The binder covers a largely hydrophobic patch of strands and adjoining loops on a TfoX N-terminal domain-containing protein from Alphaproteobacteria. The patch is rich in methionine, with aromatic and charged side chains around it. All structures and binding effects described here are computed, not measured.

Target sequence: MPTPEQSQLCARIRNTLKTPHPVREVRMFGAIAFMVDERMVVAAHKNGDLLVRVDPQQSAALLCRDDTRQAEMGTGRAMGPGWLVAEGPLSEEQTAFWLGVAMTYHAQSGSSA

Starting minibinder: NFMNKKEVREAIEEFVEEYKEGGTDIHAFFFIAWISSESRLTVDELIKVAEEVAKKTKAVDAQ

The predicted pose of the binder on its target:
């Protein structure tokens, strides 16, 4: 069951994510992942936080923001510099920012160039 | 660079043991997101494995 925080975030993501590429929403482990071209770009956690896949070379600059932390899996282990969490609640402006970051990286990695 | 299917399976099995000791949904989600970036398996394939693991640990359904 999605929480109110998660539902609101998902609605904002849908309204913000403007791409001609196929988008699919996948539910897993209390999160809703947004897959663009079958790759995860962002995910909405049930607590209202946003997981964002970013350019690893931009990670340190992005972490300077007040709303950002390094993603960790389990016992404090980091997922690496390409995975950040934007702490919710997110405004429409914050959502647009992070979606832009994620989609810029997606375009870089998805070009197959 | 990519983990092969055997390495992926082993990593998932190891995660399951850790998860049984006190894992949370957010940790499981992050693990799946991470391993999807390290392997050629599709997210759908990884979710199927994770769901089977979660049934044993009650991580996905919470009852």
């Amino acid at each position: 069951m999605p929480t109110p925080e998660q539902s609101q975030l998902c609605a904002r993501i849908r309204n913000t994510l403007k791409t001609p590429h196929p988008v699919r929403e996948v539910r897993m482990f209390g999160a809703i992942a947004f897959m663009v071209d079958e790759r995860m770009v962002v995910a909405a956690h049930k607590n209202g936080d946003l997981l964002v896949r970013v350019d690893p070379q931009q990670s340190a600059a992005l972490l300077c923001r007040d709303d950002t932390r390094q993603a960790e899996m389990g016992t404090g282990r980091a997922m690496g510099p390409g995975w950040l969490v934007a702490e919710g609640p997110l405004s429409e402006e914050q959502t647009a920012f992070w979606l832009g970051v994620a989609m810029t990286y997606h375009a870089q990695s998805g070009s197959s160039a | 660079n990519f983990m092969n299917k055997k390495e992926v399976r082993e990593a998932i099995e190891e995660f399951v043991e850790e998860y049984k000791e006190g894992g949370t949904d957010i940790h499981a989600f992050f693990f799946i997101a991470w391993i999807s970036s390290e392997s050629r398996l599709t997210v759908d394939e990884l979710i199927k494995v994770a769901e089977e693991v979660a049934k044993k640990t009650k991580a996905v359904d919470a009852q």

The binder's second helix lies across the patch, placing F29 among target M28, A31, M40, A43 and L51, and F30 and W34 against the target loop that includes M73 and M79. Its third helix reaches target R24, V26, M35 and F29. Each candidate carries edits to the binder and is compared with the incumbent, the best design so far.

D25->L + A50->L is predicted to weaken binding. In the starting design both residues touch target F29, and D25 forms a salt bridge with target K46. Leucine cannot keep that bridge, and the added bulk at position 50 may crowd the target's ring. The candidate cannot be placed reliably on the target, so these explanations remain tentative.

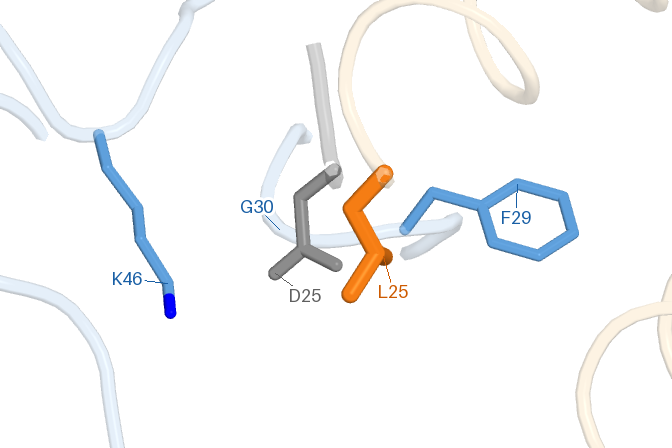
D25->L near target F29, G30 and K46, with the old side chain in gray, the new one in orange and target residues in blue. The close-ups each come from a single predicted structure, whose polar contacts are dashed; the text goes by what most predictions agree on, which may be fewer bonds.

For F30->M + I32->Q, the prediction is weaker binding. Binder F30 had rested on target L51, A71, E72, M79 and V85, and I32 on target M28 and F29. Trading a ring for a flexible chain and putting an amide against nonpolar neighbours could each carry a cost, but the modelled complex is too uncertain to show either.

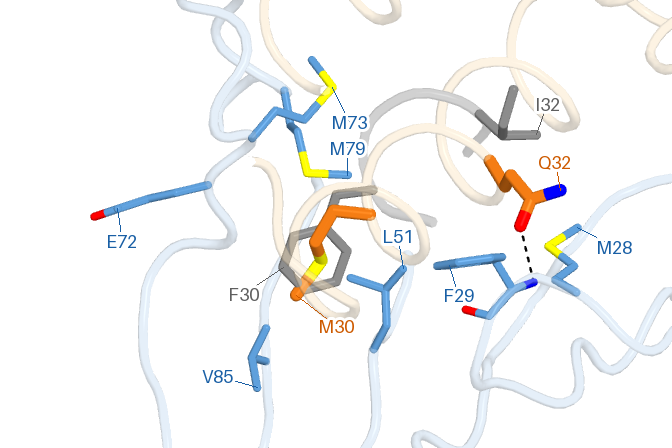
F30->M + I32->Q with target M28, F29, L51, M79 and V85.

I47->L + A59->L leaves predicted binding essentially unchanged. Binder I47 touches target V26 and M28, whereas leucine keeps only M28, and position 59 makes no lasting contact as either residue. The shift in hydrophobic shape appears to be tolerated, and the starting design remains the incumbent.

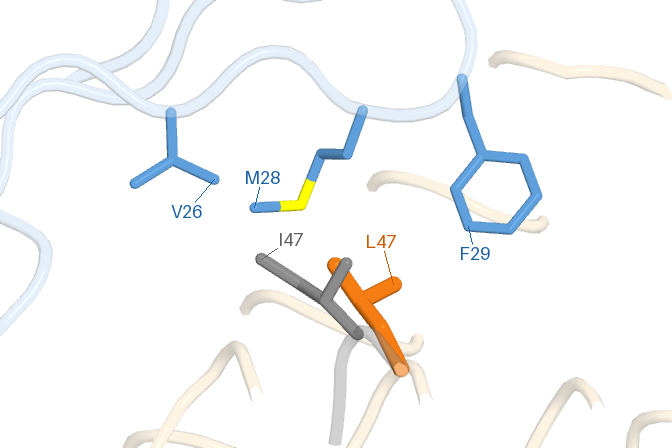
I47->L beside target V26, M28 and F29.

H27->K + F30->S is predicted to weaken binding. Binder H27 had lain against target G74, a contact that may suit a flat ring better than a mobile lysine. Serine would leave much of the space beside target L51 and M79 empty, although no dependable binding mode emerges to confirm this.

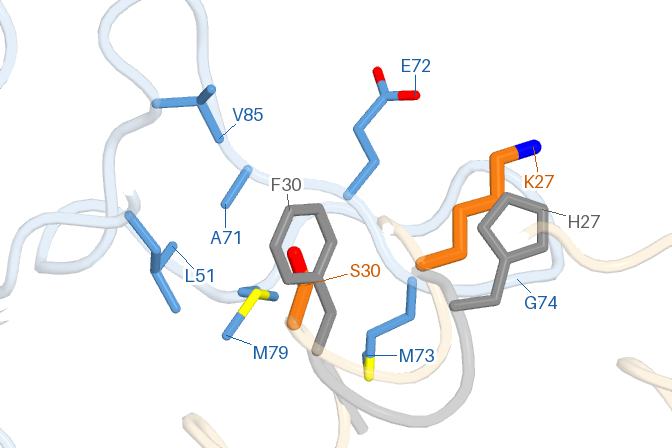
H27->K + F30->S with target L51, G74, M79 and V85.

With F30->A + D44->Q, binding is expected to weaken. Alanine removes the ring from the same recess, while glutamine gives up the charge that paired binder D44 with target R24. Either loss could matter, and the candidate's position on the target is unresolved.

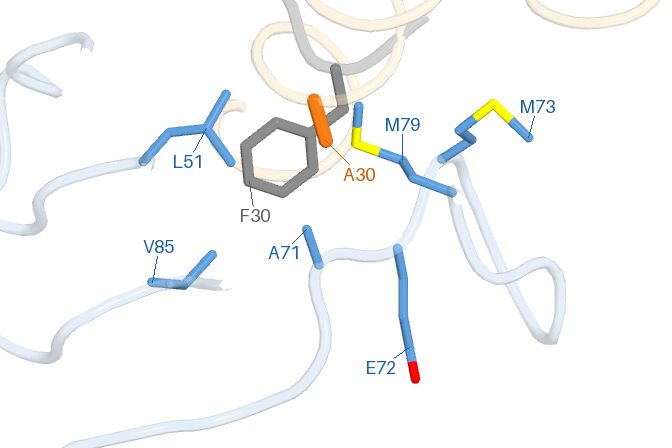
F30->A facing target L51, A71, E72, M79 and V85.

F30->Q + S39->T is predicted to strengthen binding greatly. Binder Q30 keeps the phenylalanine's contacts with target L51 and M79 and adds hydrogen bonds to target H45 and the backbone of E72. The recess thus offers polar partners that a phenyl ring cannot satisfy. Binder F29 also gains target A33 and H45, while the bridge from binder D25 to target K46 disappears. Position 39 stays clear of the target, so glutamine is the likelier cause, though it is not tested alone. Both edits enter the incumbent.

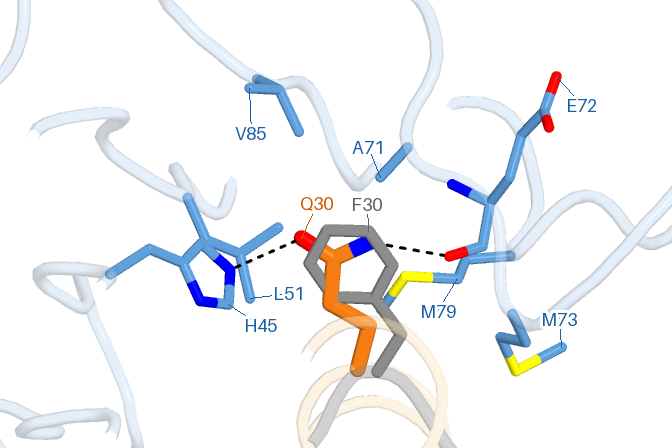
F30->Q among target H45, L51, E72 and M79.

E18->Q + Q30->V is predicted to weaken binding severely. Binder E18, on the first helix, had formed a salt bridge with target R77, which a neutral amide cannot retain. Valine is shorter than Q30 and has no side-chain group for hydrogen bonding to target H45 or E72. Both polar attachments are presumably lost, but the model gives no trustworthy placement.

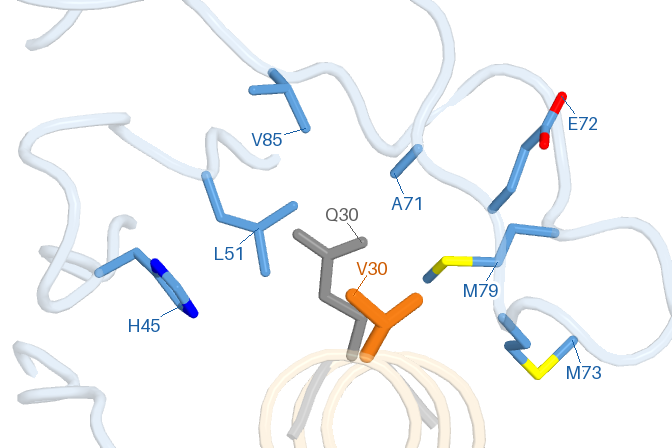
Q30->V near target H45, L51, E72 and M79.

A large loss of binding is predicted for F15->W + W34->V. Binder F15 had only grazed target M73, and tryptophan there makes no stable contact. V34 still touches target M73 and M79 and adds W83, so the set of neighbours hardly explains the loss. A small valine probably covers the methionines much less fully than the indole did.

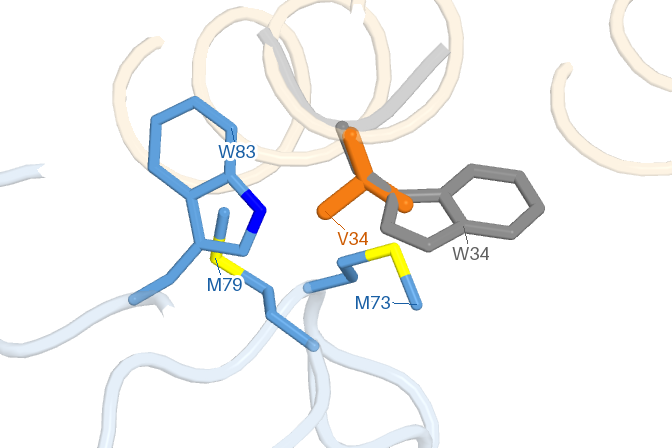
W34->V against target M73, M79 and W83.

E18->D + S36->P sharply weakens predicted binding. Aspartate keeps the charge of binder E18 but may fall short of target R77. Binder S36 had only brushed target M40, yet proline there removes a backbone hydrogen-bond donor and could distort the main binding helix. Without a credible docked structure, neither effect can be checked.

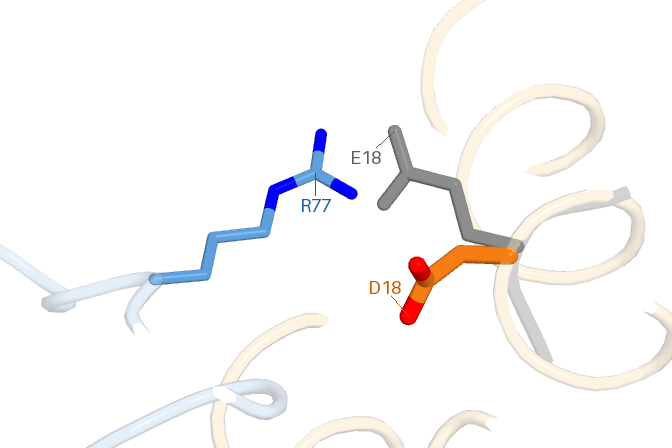
E18->D and target R77, with the candidate laid onto the earlier design's pose.

Q30->Y + A33->L is predicted to weaken binding substantially. Binder Y30 contacts target L51, M79 and V85 but lacks the glutamine's hydrogen bonds. Binder L33 keeps target M40 and W83 and extends to M28 and A33, while binder F29 loses target M40, H45 and L51. The larger side chains may displace that central ring, a cost that a new hydrogen bond from binder W34 to the target M79 backbone does not offset.

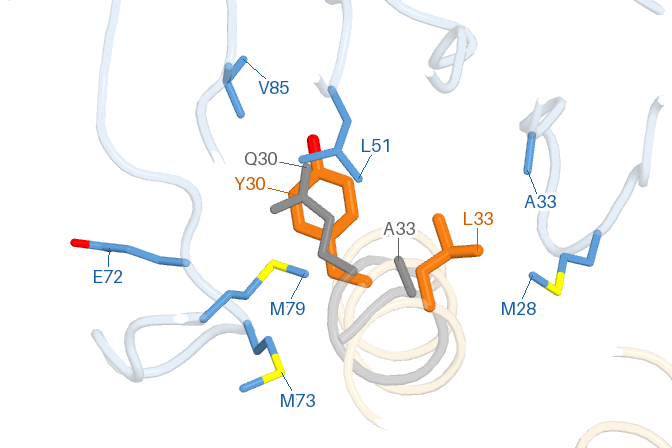
Q30->Y + A33->L with target M28, A33, L51, E72 and M79.

For S36->V + D44->E, computed binding is far weaker. Position 36 exchanges a marginal contact with target M40 for one with M35. Binder E44 fails to keep the salt bridge to target R24 despite its unchanged charge, and neighbouring V43 leaves target M35. This end of the third helix may depend on the exact reach of the acid, although valine could share the blame.

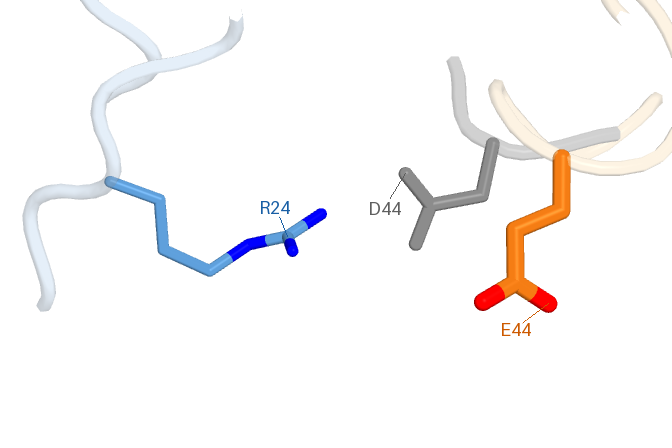
D44->E beside target R24.

F15->Y + D25->A is predicted to strengthen binding. Where binder F15 made only a glancing contact, tyrosine settles against target M73 and hydrogen-bonds to its backbone, plausibly through the added hydroxyl. Binder Y19 also comes to rest on target G74. A25 touches target F29 more lightly than aspartate did, but the bridge to target K46 was already gone, so little may be sacrificed. The pair is carried forward in the new incumbent.

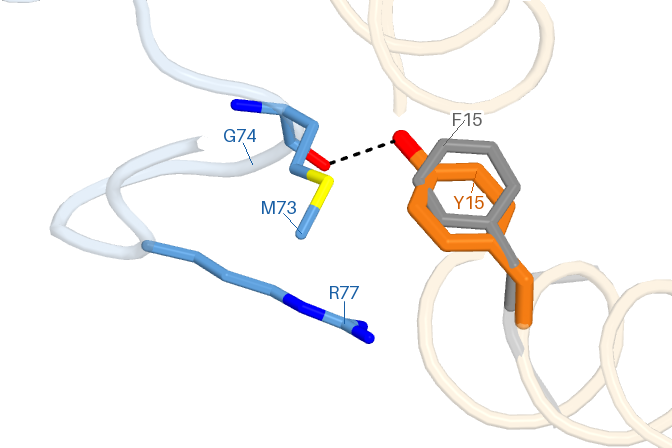
F15->Y next to target M73, G74 and R77.

I32->V + V43->M makes no clear difference to predicted binding. Binder V32 keeps target M28 but loses F29, M43 lies on target M35 as valine did, and binder F31 gains target R77. Both edited sites stay hydrophobic and seem to allow some variation in size. The incumbent is retained.

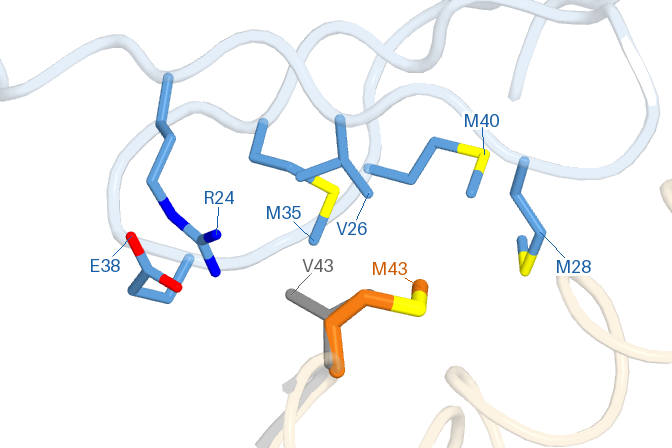
V43->M with target R24, V26, M35 and M40.

Weaker binding is predicted for I26->E + A28->D. Binder E26 keeps the isoleucine's contact with target H45 and forms a salt bridge with R69, but also approaches the like charge of target D49. Binder D28 puts a carboxylate in place of a methyl group against target F29, which probably costs hydration. Meanwhile binder Y15 loses target M73 and binder E18 loses its bridge to R77, so the new ion pair comes at the expense of existing contacts.

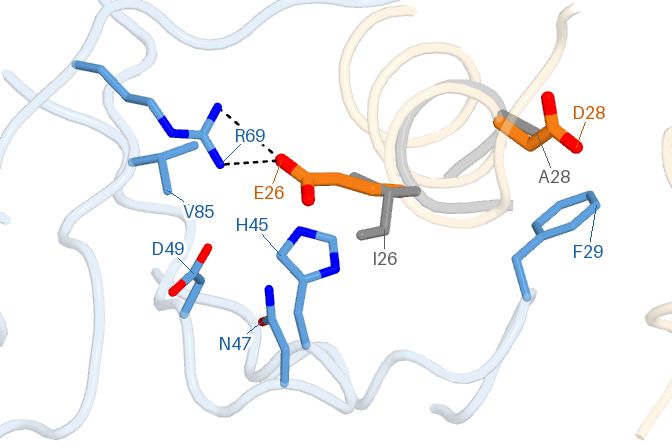
I26->E + A28->D among target F29, H45, D49 and R69.

W34->S + A62->F is predicted to weaken binding greatly. Serine only skims target M73, M79 and W83, where tryptophan had lain firmly on the methionines. Binder F62 makes a new contact with target F29, but binder A28 loses that ring and Y19 loses target G74. Together with the valine candidate, this suggests that position 34 needs a broad hydrophobic side chain.

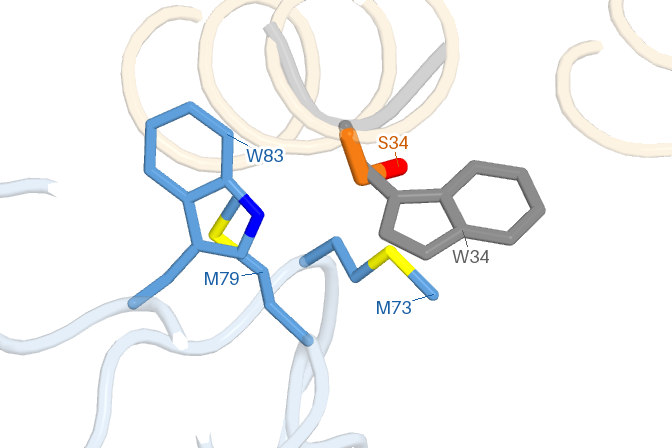
W34->S facing target M73, M79 and W83.

With F31->Q + A33->L, predicted binding falls steeply. Binder Q31 still touches target M73, though it offers less nonpolar surface than phenylalanine. Binder L33 again reaches target M28, and binder F29 again loses target M40 and H45, this time with Q30 present. The repetition suggests that leucine crowds the central ring, even as binder W34 and S37 gain contacts nearby.

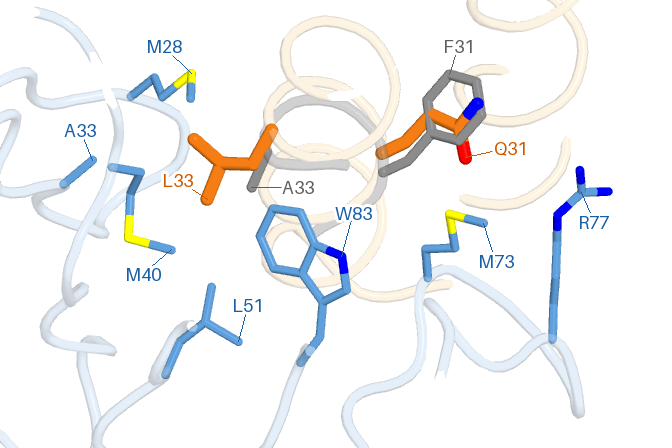
F31->Q + A33->L with target M28, M40, M73 and W83.

H27->Y + A28->P is expected to weaken binding considerably. Tyrosine preserves the histidine's contacts with target E72, M73 and G74. Proline drops the alanine's contact with target F29, and the adjacent binder F29 loses target F29 and A33. A local change in the helix caused by proline is a plausible reason, though the edits are not separated.

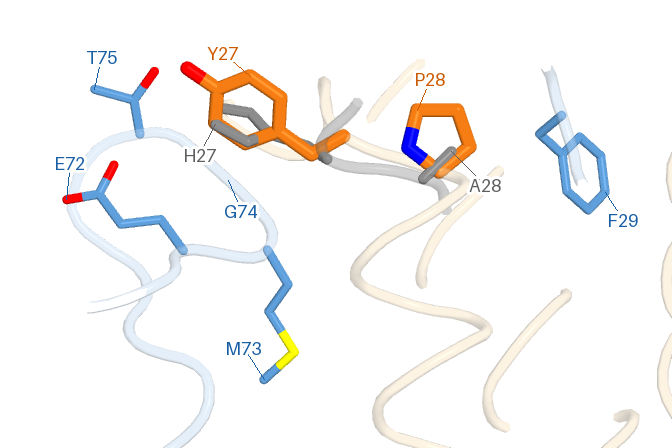
H27->Y + A28->P with target F29, E72, M73 and G74.

E14->K + A54->E is predicted to strengthen binding. Neither position had a lasting target contact in the incumbent. Binder E54 now lies against target F29, perhaps through its methylene groups, while K14 only grazes target R77. Binder S37 gains a hydrogen bond to target W83 and V43 reaches target R24, while Y19 loses target G74 and I47 loses M28. The contacts do not single out a cause, and the benefit may be partly indirect. Both edits are kept.

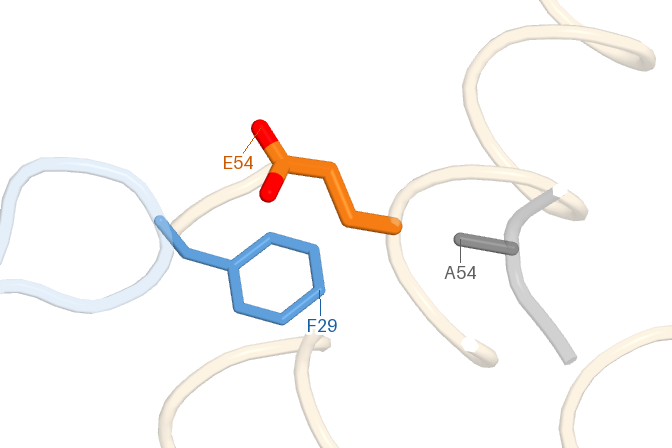
A54->E beside target F29, with the old binder laid onto the new pose.

This candidate is the best design overall. It carries E14->K + F15->Y + D25->A + F30->Q + S39->T + A54->E, has a confidently modelled interface, and is predicted to bind far more strongly than the starting design.

Final sequence: NFMNKKEVREAIEKYVEEYKEGGTAIHAFQFIAWISSETRLTVDELIKVAEEVEKKTKAVDAQ

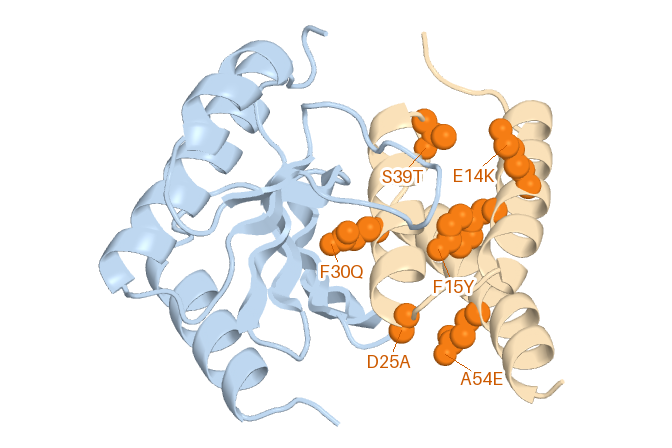
The whole final complex, with the target in pale blue, the binder in pale orange and side chains that differ from the start as orange spheres.

The predictions favor a hydrophobic core with precisely placed polar contacts, although paired edits leave each residue's share uncertain. Binder F29 fills the central hollow around target M28, M40 and L51, and appears to need a small neighbour such as alanine at binder position 33. Binder W34 supplies a broad ring over target M73 and M79, with F31 also on M73. Binder position 30 does best with glutamine, which can both contact target L51 and hydrogen-bond to H45 and the E72 backbone.

At the edges, the predictions favor binder Y15 for the target M73 backbone, E18 for target R77, D44 for target R24 and S37 for target W83. Binder positions 32, 43 and 47 tolerate the hydrophobic substitutions tried. They argue against proline in the second helix, extra bulk at binder position 33, small residues at 34, acids at 26 and 28 together, and changing the length or charge of the acids that pair with the target's arginines.